# Substitutions in an antibody Fv against bacterial acylphosphatase

Our target was a bacterial acylphosphatase: MKAIRLTISGRVQNVGYRRWFENQANKLGVKGYVKNLDTGDVEALVIGEETTLNILIEHGYIGPLRAEVQNIQQKEIVQFIEYTDFKMLR

We started from this Fv, numbered sequentially along each chain: VH: EVTLKESGPALVKPTQTLTLTCTFSGFPFSNPKYGVGWIRQPPGKALEWLANILVRGSKLYNPSLKNRLTISKDTSKNQVVLTMTNMDPVDTATYYCARAYKQLLDVWGQGTMVTVSS VL: DIQMTQSPSSLSASVGDRVTITCLASEDLGEDFAWYQQKPGKAPKLLIYAYDDLYSGVPSRFSGSGSGTDYTLTISSLQPEDFATYYCQQADLMGPTFGGGTKVEIK

In silico complex, binder last:
Amino acid sequence: MKAIRLTISGRVQNVGYRRWFENQANKLGVKGYVKNLDTGDVEALVIGEETTLNILIEHGYIGPLRAEVQNIQQKEIVQFIEYTDFKMLR
Amino acid sequence: EVTLKESGPALVKPTQTLTLTCTFSGFPFSNPKYGVGWIRQPPGKALEWLANILVRGSKLYNPSLKNRLTISKDTSKNQVVLTMTNMDPVDTATYYCARAYKQLLDVWGQGTMVTVSS
Amino acid sequence: DIQMTQSPSSLSASVGDRVTITCLASEDLGEDFAWYQQKPGKAPKLLIYAYDDLYSGVPSRFSGSGSGTDYTLTISSLQPEDFATYYCQQADLMGPTFGGGTKVEIK
Repeated sequence: MKAIRLTISGRVQNVGYRRWFENQANKLGVKGYVKNLDTGDVEALVIGEETTLNILIEHGYIGPLRAEVQNIQQKEIVQFIEYTDFKMLR
Repeated sequence: EVTLKESGPALVKPTQTLTLTCTFSGFPFSNPKYGVGWIRQPPGKALEWLANILVRGSKLYNPSLKNRLTISKDTSKNQVVLTMTNMDPVDTATYYCARAYKQLLDVWGQGTMVTVSS
Repeated sequence: DIQMTQSPSSLSASVGDRVTITCLASEDLGEDFAWYQQKPGKAPKLLIYAYDDLYSGVPSRFSGSGSGTDYTLTISSLQPEDFATYYCQQADLMGPTFGGGTKVEIK
């Protein structure tokens, strides 16, 4: 089990990105959250098997059809709170 | 201009393995939104998606055929290769490769007809 | 796995007719939906993406709409070059699927 914090930049707010990401994460069994940041970025915490997280991150670079993802910064989180589901926040 | 071209055998015997190569050009295979997909169409029948390979290496397979399919890429040659094992006459079809862009198959090759018979 | 039910399987129409083709999905696809056109002996071409956006070079007589699990392709005034087979596609990254196709034939 791994936890990674993602900072997703580009045209990613108000294009359905968070709902789309939540759907992808739930289909893969990934736990955590996704939320908008005041910077215009989207933040996600993704918790799961490393190979599964790599798939979700690659999907995140694509996004829903109306999004234009430019970059995803990744930071591994060593200490994390256990999540039982994946939720879109805010 | 974006182009894709399928190459491989026109005739395969039952139980043999089919190997198809898609040679493409005209798009940056470094952009993570791109990929290459394979689709087939039996004569007179509907399109059936087979597999996609994304620029960053993720592979996606049709679940009903997953045990028979392998997709790979050679970016130095602008090639994507599809291998399909244990061919059967029902697999007779035109096989297309196409550019995937944000899950859409927006540019297609001309297709190559593969016949499976004794 | 998402099921796509396309109807009708074929139709006959005249030049100038309004043609409507429907596709029903087994679940709500949101905007992850596309339409393709295929002429005999040719590869398919992307026609509409995000259920209602025209792909580059597609004439304005084509339009798409969607609500819930129901998606519709409309040709407002059928032209001779529009006689083709049309396919819907759910565009989910986990495993896209196509509908069974609708053949539009000249009457």

Every structure and binding effect here was a computed best guess, not a measurement.

## The third loops of both chains

We begin with light-chain D92T, which was predicted to perform worse than the starting design, our initial running best. The aspartate had made a hydrogen bond to target Q24 and a salt bridge to target K27. Threonine, uncharged and branched, probably fell short because it offered no lasting contact in their place.

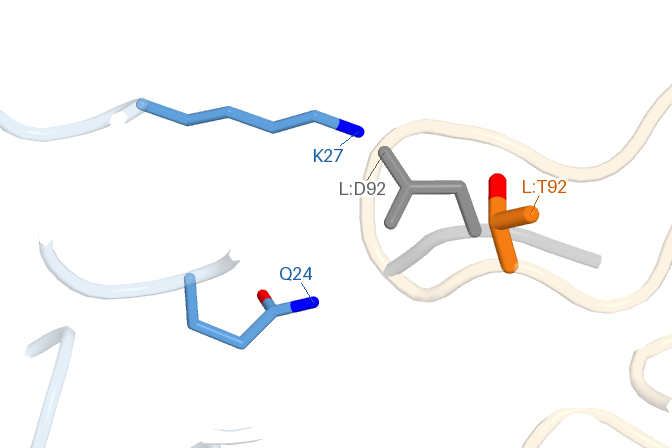
Light-chain D92T beside target Q24 and K27, with the old side chain gray, the new one orange and the target residues blue. Throughout, dashed lines are the polar contacts of just the one model drawn; the discussion ignores those that don't recur across predictions.

Introducing heavy-chain Y101N increased the predicted affinity, and this mutant became the running best. Neither residue steadily touched the target, so the benefit was presumably indirect. Light-chain D32 now met target P64, and light-chain A50 switched from target L65 to R66, although light-chain D92 lost both its polar contacts.

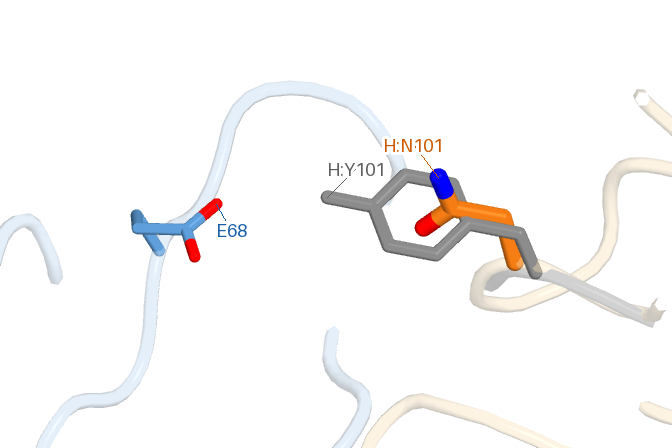
Heavy-chain Y101N with target E68.

Following heavy-chain Q103M, the modelled complex showed severely impaired binding. Glutamine had rested against target L65 and hydrogen-bonded to the backbone of target G63. Methionine, which has no amide to donate that bond, kept neither contact. The light-chain contacts shifted too, so the damage may have been more than local.

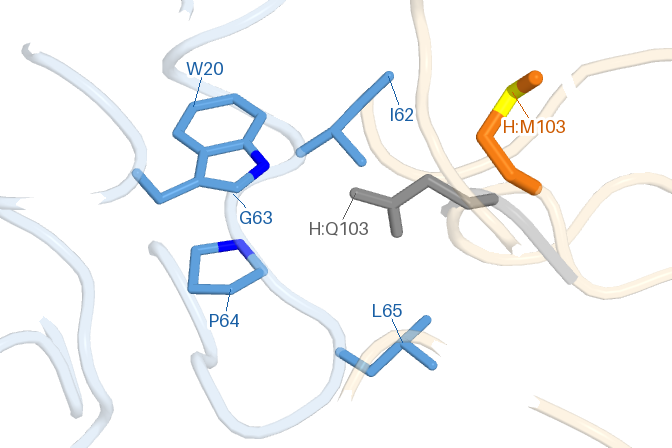
Heavy-chain Q103M with target G63, P64 and L65.

## Around target E58 and the P64–E68 loop

Predicted binding under heavy-chain K33G plus light-chain D53Q was greatly impaired. Each substitution removed a charge and its salt bridge, the first to target E68 and the second to target R66. Heavy-chain K102 also lost its bridge to E68. Charge pairing with this loop probably mattered, but we could not divide the blame.

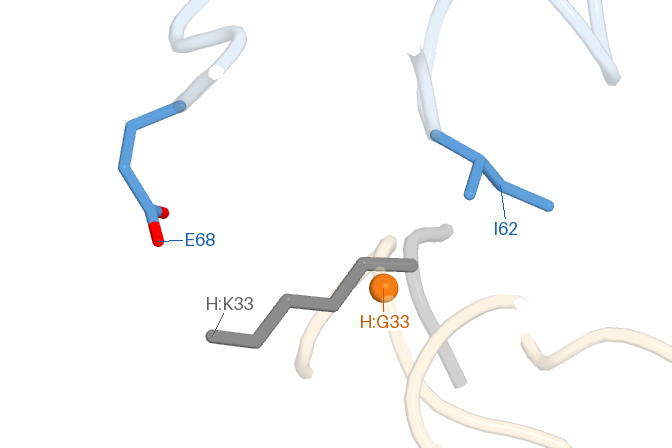
Heavy-chain K33G with target I62 and E68.

The computed grip of the heavy-chain R56N mutant loosened. Arginine had lain along target E58 and Y61 and made a backbone hydrogen bond to E58. Asparagine only grazed E58, which suggested that covering this helix took a longer side chain.

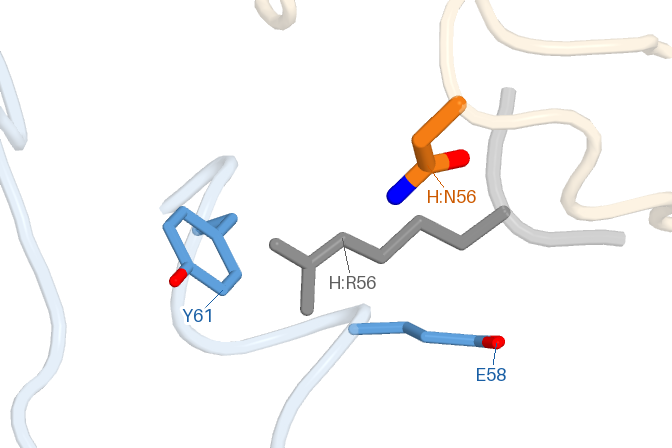
Heavy-chain R56N with target E58 and Y61.

The heavy-chain L54F form was predicted to perform worse than the running best. Leucine had touched target E58 and I62, whereas phenylalanine kept only I62. Light-chain M94 also lost its hold on target W20 and I62. The rigid ring may have unsettled the surrounding packing, though the contacts did not establish a cause.

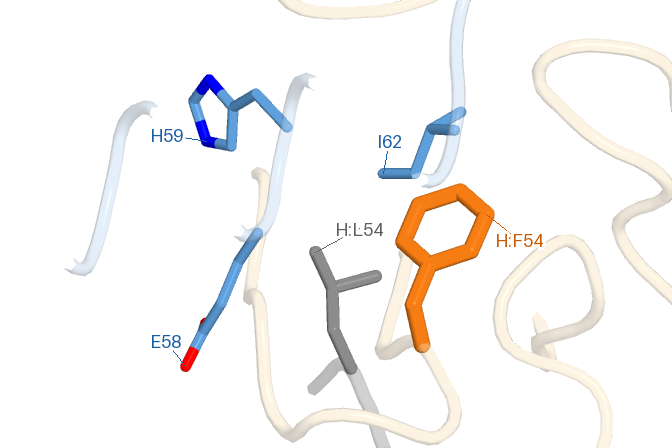
Heavy-chain L54F with target E58, H59 and I62.

Introducing light-chain D32S decreased the expected affinity. Aspartate had leaned on target P64 and hydrogen-bonded to the backbone of target L65. Serine did neither, probably because it was too short, and light-chain A50 and A91 also lost contacts with that loop.

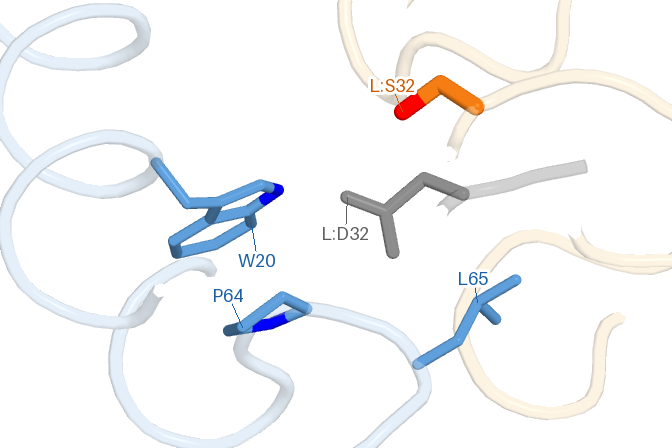
Light-chain D32S with target W20, P64 and L65.

## Across the target's helices and adjoining loop

Following light-chain L93S, the complex showed improved binding in the prediction, and the substitution was carried forward. Leucine had simply rested against target K27, while serine hydrogen-bonded to it. A small hydroxyl group plausibly suited the charged lysine better. The gain came even though heavy-chain Q103 lost its contacts with target G63 and L65, so those were not indispensable.

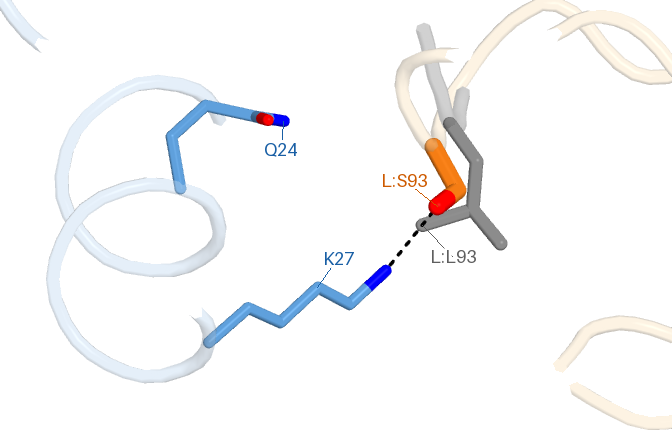
Light-chain L93S with target Q24 and K27.

Modelled binding under heavy-chain R56K plus light-chain D32N was improved, and both entered the running best. Lysine, long and positive like arginine, still lay against target E58 and Y61, though the backbone hydrogen bond was lost. Asparagine gave up a salt bridge that the aspartate had by then formed with target R19. It kept the contact with target P64 and the bond to the L65 backbone, and added packing against L65. A neutral amide may fit that loop well, but neither substitution was tested alone.

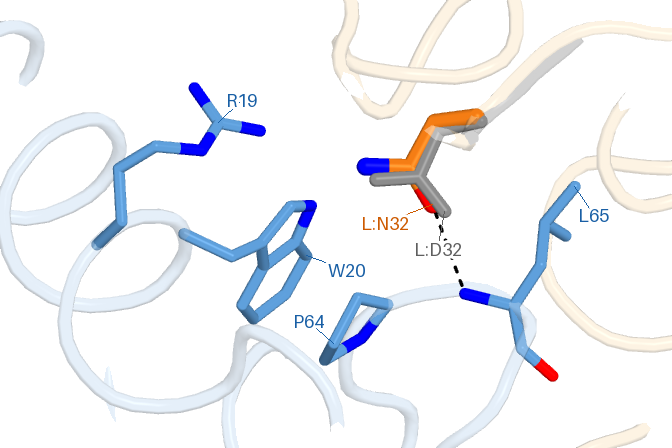
Light-chain D32N with target R19, P64 and L65.

With heavy-chain L60Y and light-chain E31I together, the predicted grip loosened. Tyrosine gained a hydrogen bond to target H59, which leucine had only brushed. Isoleucine stayed against target R66 but could not reproduce glutamate's salt bridge. Losing that charge pair may have outweighed the new bond, although either substitution could have been responsible.

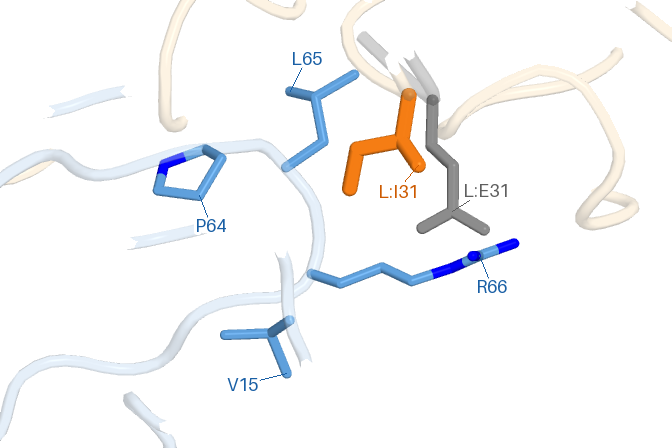
Light-chain E31I with target P64, L65 and R66.

The light-chain M94I form was computed to bind less well than the running best. Both side chains sat against target W20, H59 and I62, so the contacts alone did not explain the drop. Perhaps flexible methionine followed this largely hydrophobic surface more closely than branched isoleucine could.

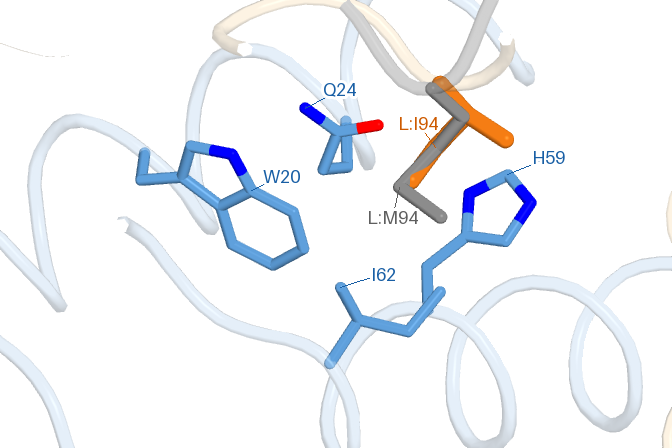
Light-chain M94I with target W20, H59 and I62.

## The heavy-chain loops and the second light-chain loop

Introducing heavy-chain K102L with light-chain A50L sharply decreased the predicted affinity. Lysine had hydrogen-bonded to the target backbone at I62, P64 and A67, while alanine had nestled against target L65 and R66. The mutant could not be placed reliably on the target, leaving its contacts unknown. A leucine side chain cannot donate lysine's hydrogen bonds, and it may also have crowded the alanine's site.

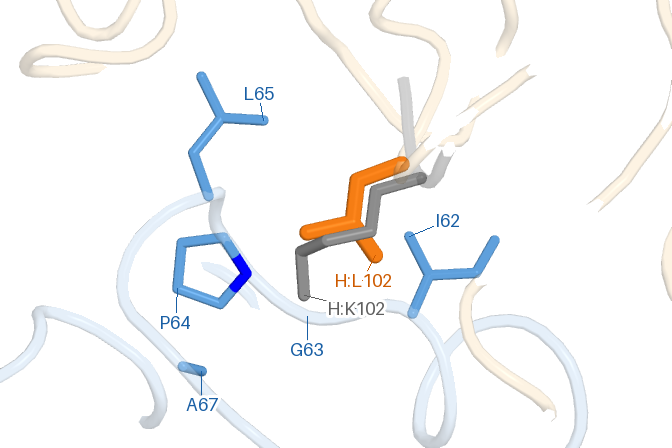
Heavy-chain K102L with target I62, P64 and A67.

Following heavy-chain L54Y, modelled binding was essentially unchanged, and leucine stayed. Like phenylalanine earlier, tyrosine kept target I62 and lost E58, so that loss could not explain their different outcomes. The hydroxyl might have helped, but the rest of the binder had also changed in between.

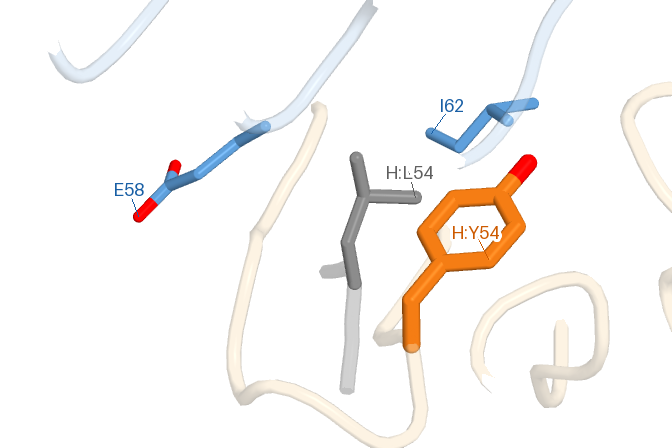
Heavy-chain L54Y with target E58 and I62.

Predicted binding under heavy-chain L60E plus light-chain D53E was preserved, and the running best stayed as it was. The heavy-chain glutamate skimmed target H59 just as leucine had. The light-chain glutamate retained the salt bridge to target R66 and added some packing, suggesting that either acid could serve there.

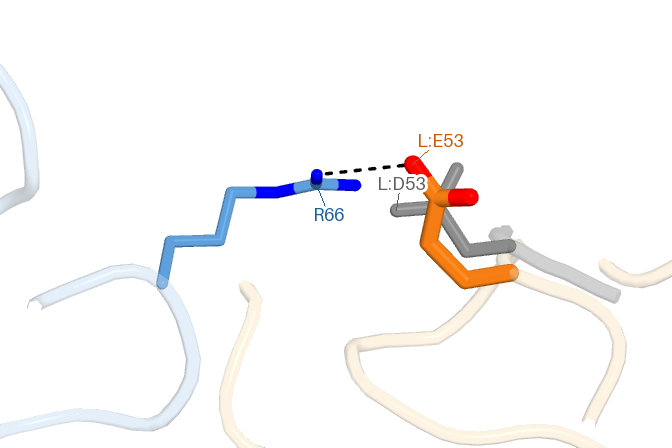
Light-chain D53E with target R66.

## The light-chain loops facing target R19–K27

The expected grip of the light-chain L29K mutant loosened dramatically. Leucine had made no persistent target contact, and the mutant gave no trustworthy bound arrangement, so contacts offered no explanation. A hydrophobic residue here often anchors an antibody's first light-chain loop, and a charge may have disturbed that support.

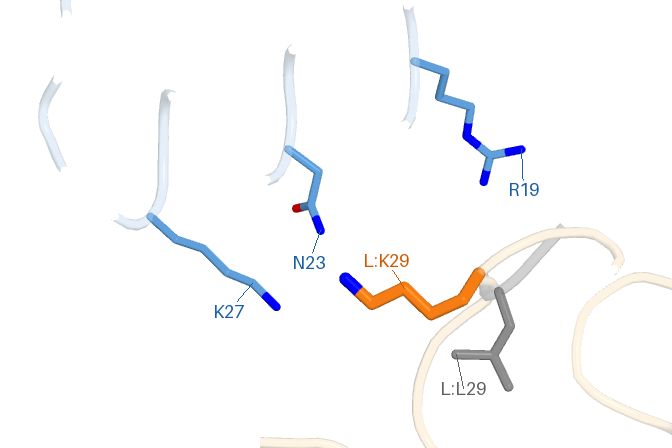
Light-chain L29K with target R19, N23 and K27.

The light-chain S93F form was predicted to perform worse than the running best. Serine by then only brushed target Q24 and K27, whereas phenylalanine pressed against K27. Together with the earlier leucine, this suggested that hydrophobic bulk was a poor match for this polar patch.

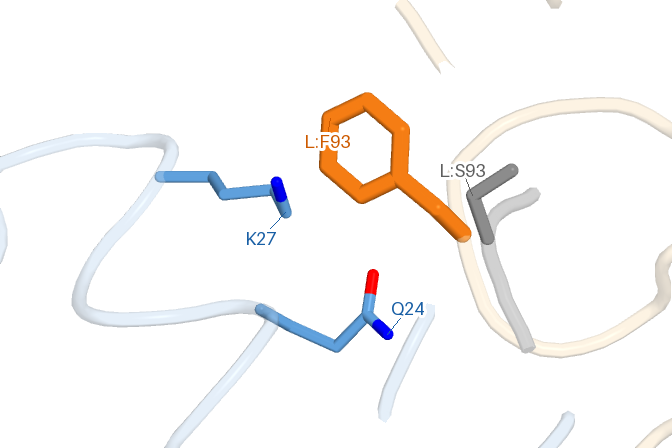
Light-chain S93F with target Q24 and K27.

Introducing light-chain G30Y and D92Y together increased the predicted affinity, and both were kept. Where glycine had made no stable contact, light-chain Y30 lay against target R19. Light-chain Y92 retained the aspartate's backbone hydrogen bond to target W20, lost the one to Q24, and added packing on W20. Aromatic rings pair well with arginine and tryptophan, which may explain the gain, but we could credit only the pair.

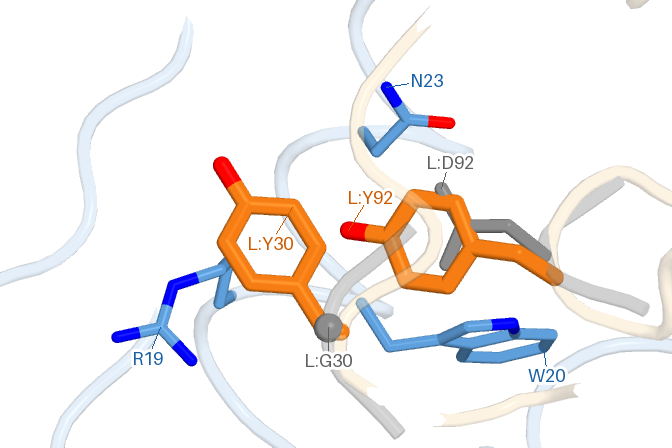
Light-chain D92Y and G30Y with target R19, W20 and N23.

## The whole interface

That mutant was the best overall, and was predicted to bind far better than the starting design. It carried heavy-chain R56K and Y101N, together with light-chain G30Y, D32N, D92Y and L93S.

Its sequence was: VH: EVTLKESGPALVKPTQTLTLTCTFSGFPFSNPKYGVGWIRQPPGKALEWLANILVKGSKLYNPSLKNRLTISKDTSKNQVVLTMTNMDPVDTATYYCARANKQLLDVWGQGTMVTVSS VL: DIQMTQSPSSLSASVGDRVTITCLASEDLYENFAWYQQKPGKAPKLLIYAYDDLYSGVPSRFSGSGSGTDYTLTISSLQPEDFATYYCQQAYSMGPTFGGGTKVEIK

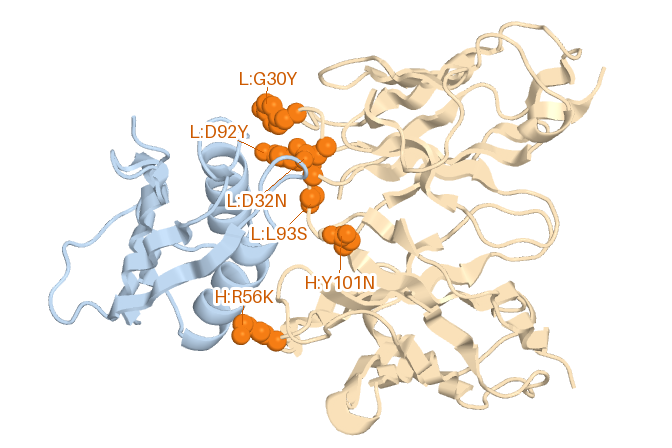
The final complex, with the target pale blue, the binder pale orange and the side chains that differ from the start as orange spheres.

So what did this target want? At its P64–E68 loop, the predictions favored polar partners combined with close packing around L65. Heavy-chain K33 and K102 supplied positive charge for target E68, while heavy-chain K102 and light-chain N32 bonded to the loop's backbone. Heavy-chain L104 and the small light-chain A50 and A91 surrounded target L65. Acids at light-chain 31 and 53 seemed worth keeping, although they were changed only in pairs and their bridges to target R66 were absent from the final model.

Along the helices, the predictions favored a long, positive side chain at heavy-chain 56 beside target E58, leucine at heavy-chain 54 with tyrosine tolerated, and flexible methionine at light-chain 94 against target W20, H59 and I62. They also favored the tyrosine pair at light-chain 30 and 92 over target R19 and W20, and a small polar residue at light-chain 93 facing target K27.

The changes to avoid, by these predictions, were shortening heavy-chain 56 or light-chain 32, putting hydrophobic bulk at light-chain 93, and stripping the lysines that faced the target loop. Residues without a steady contact in the final model counted too: the predictions preferred asparagine to tyrosine at heavy-chain 101, glutamine to methionine at heavy-chain 103, and leucine to lysine at light-chain 29.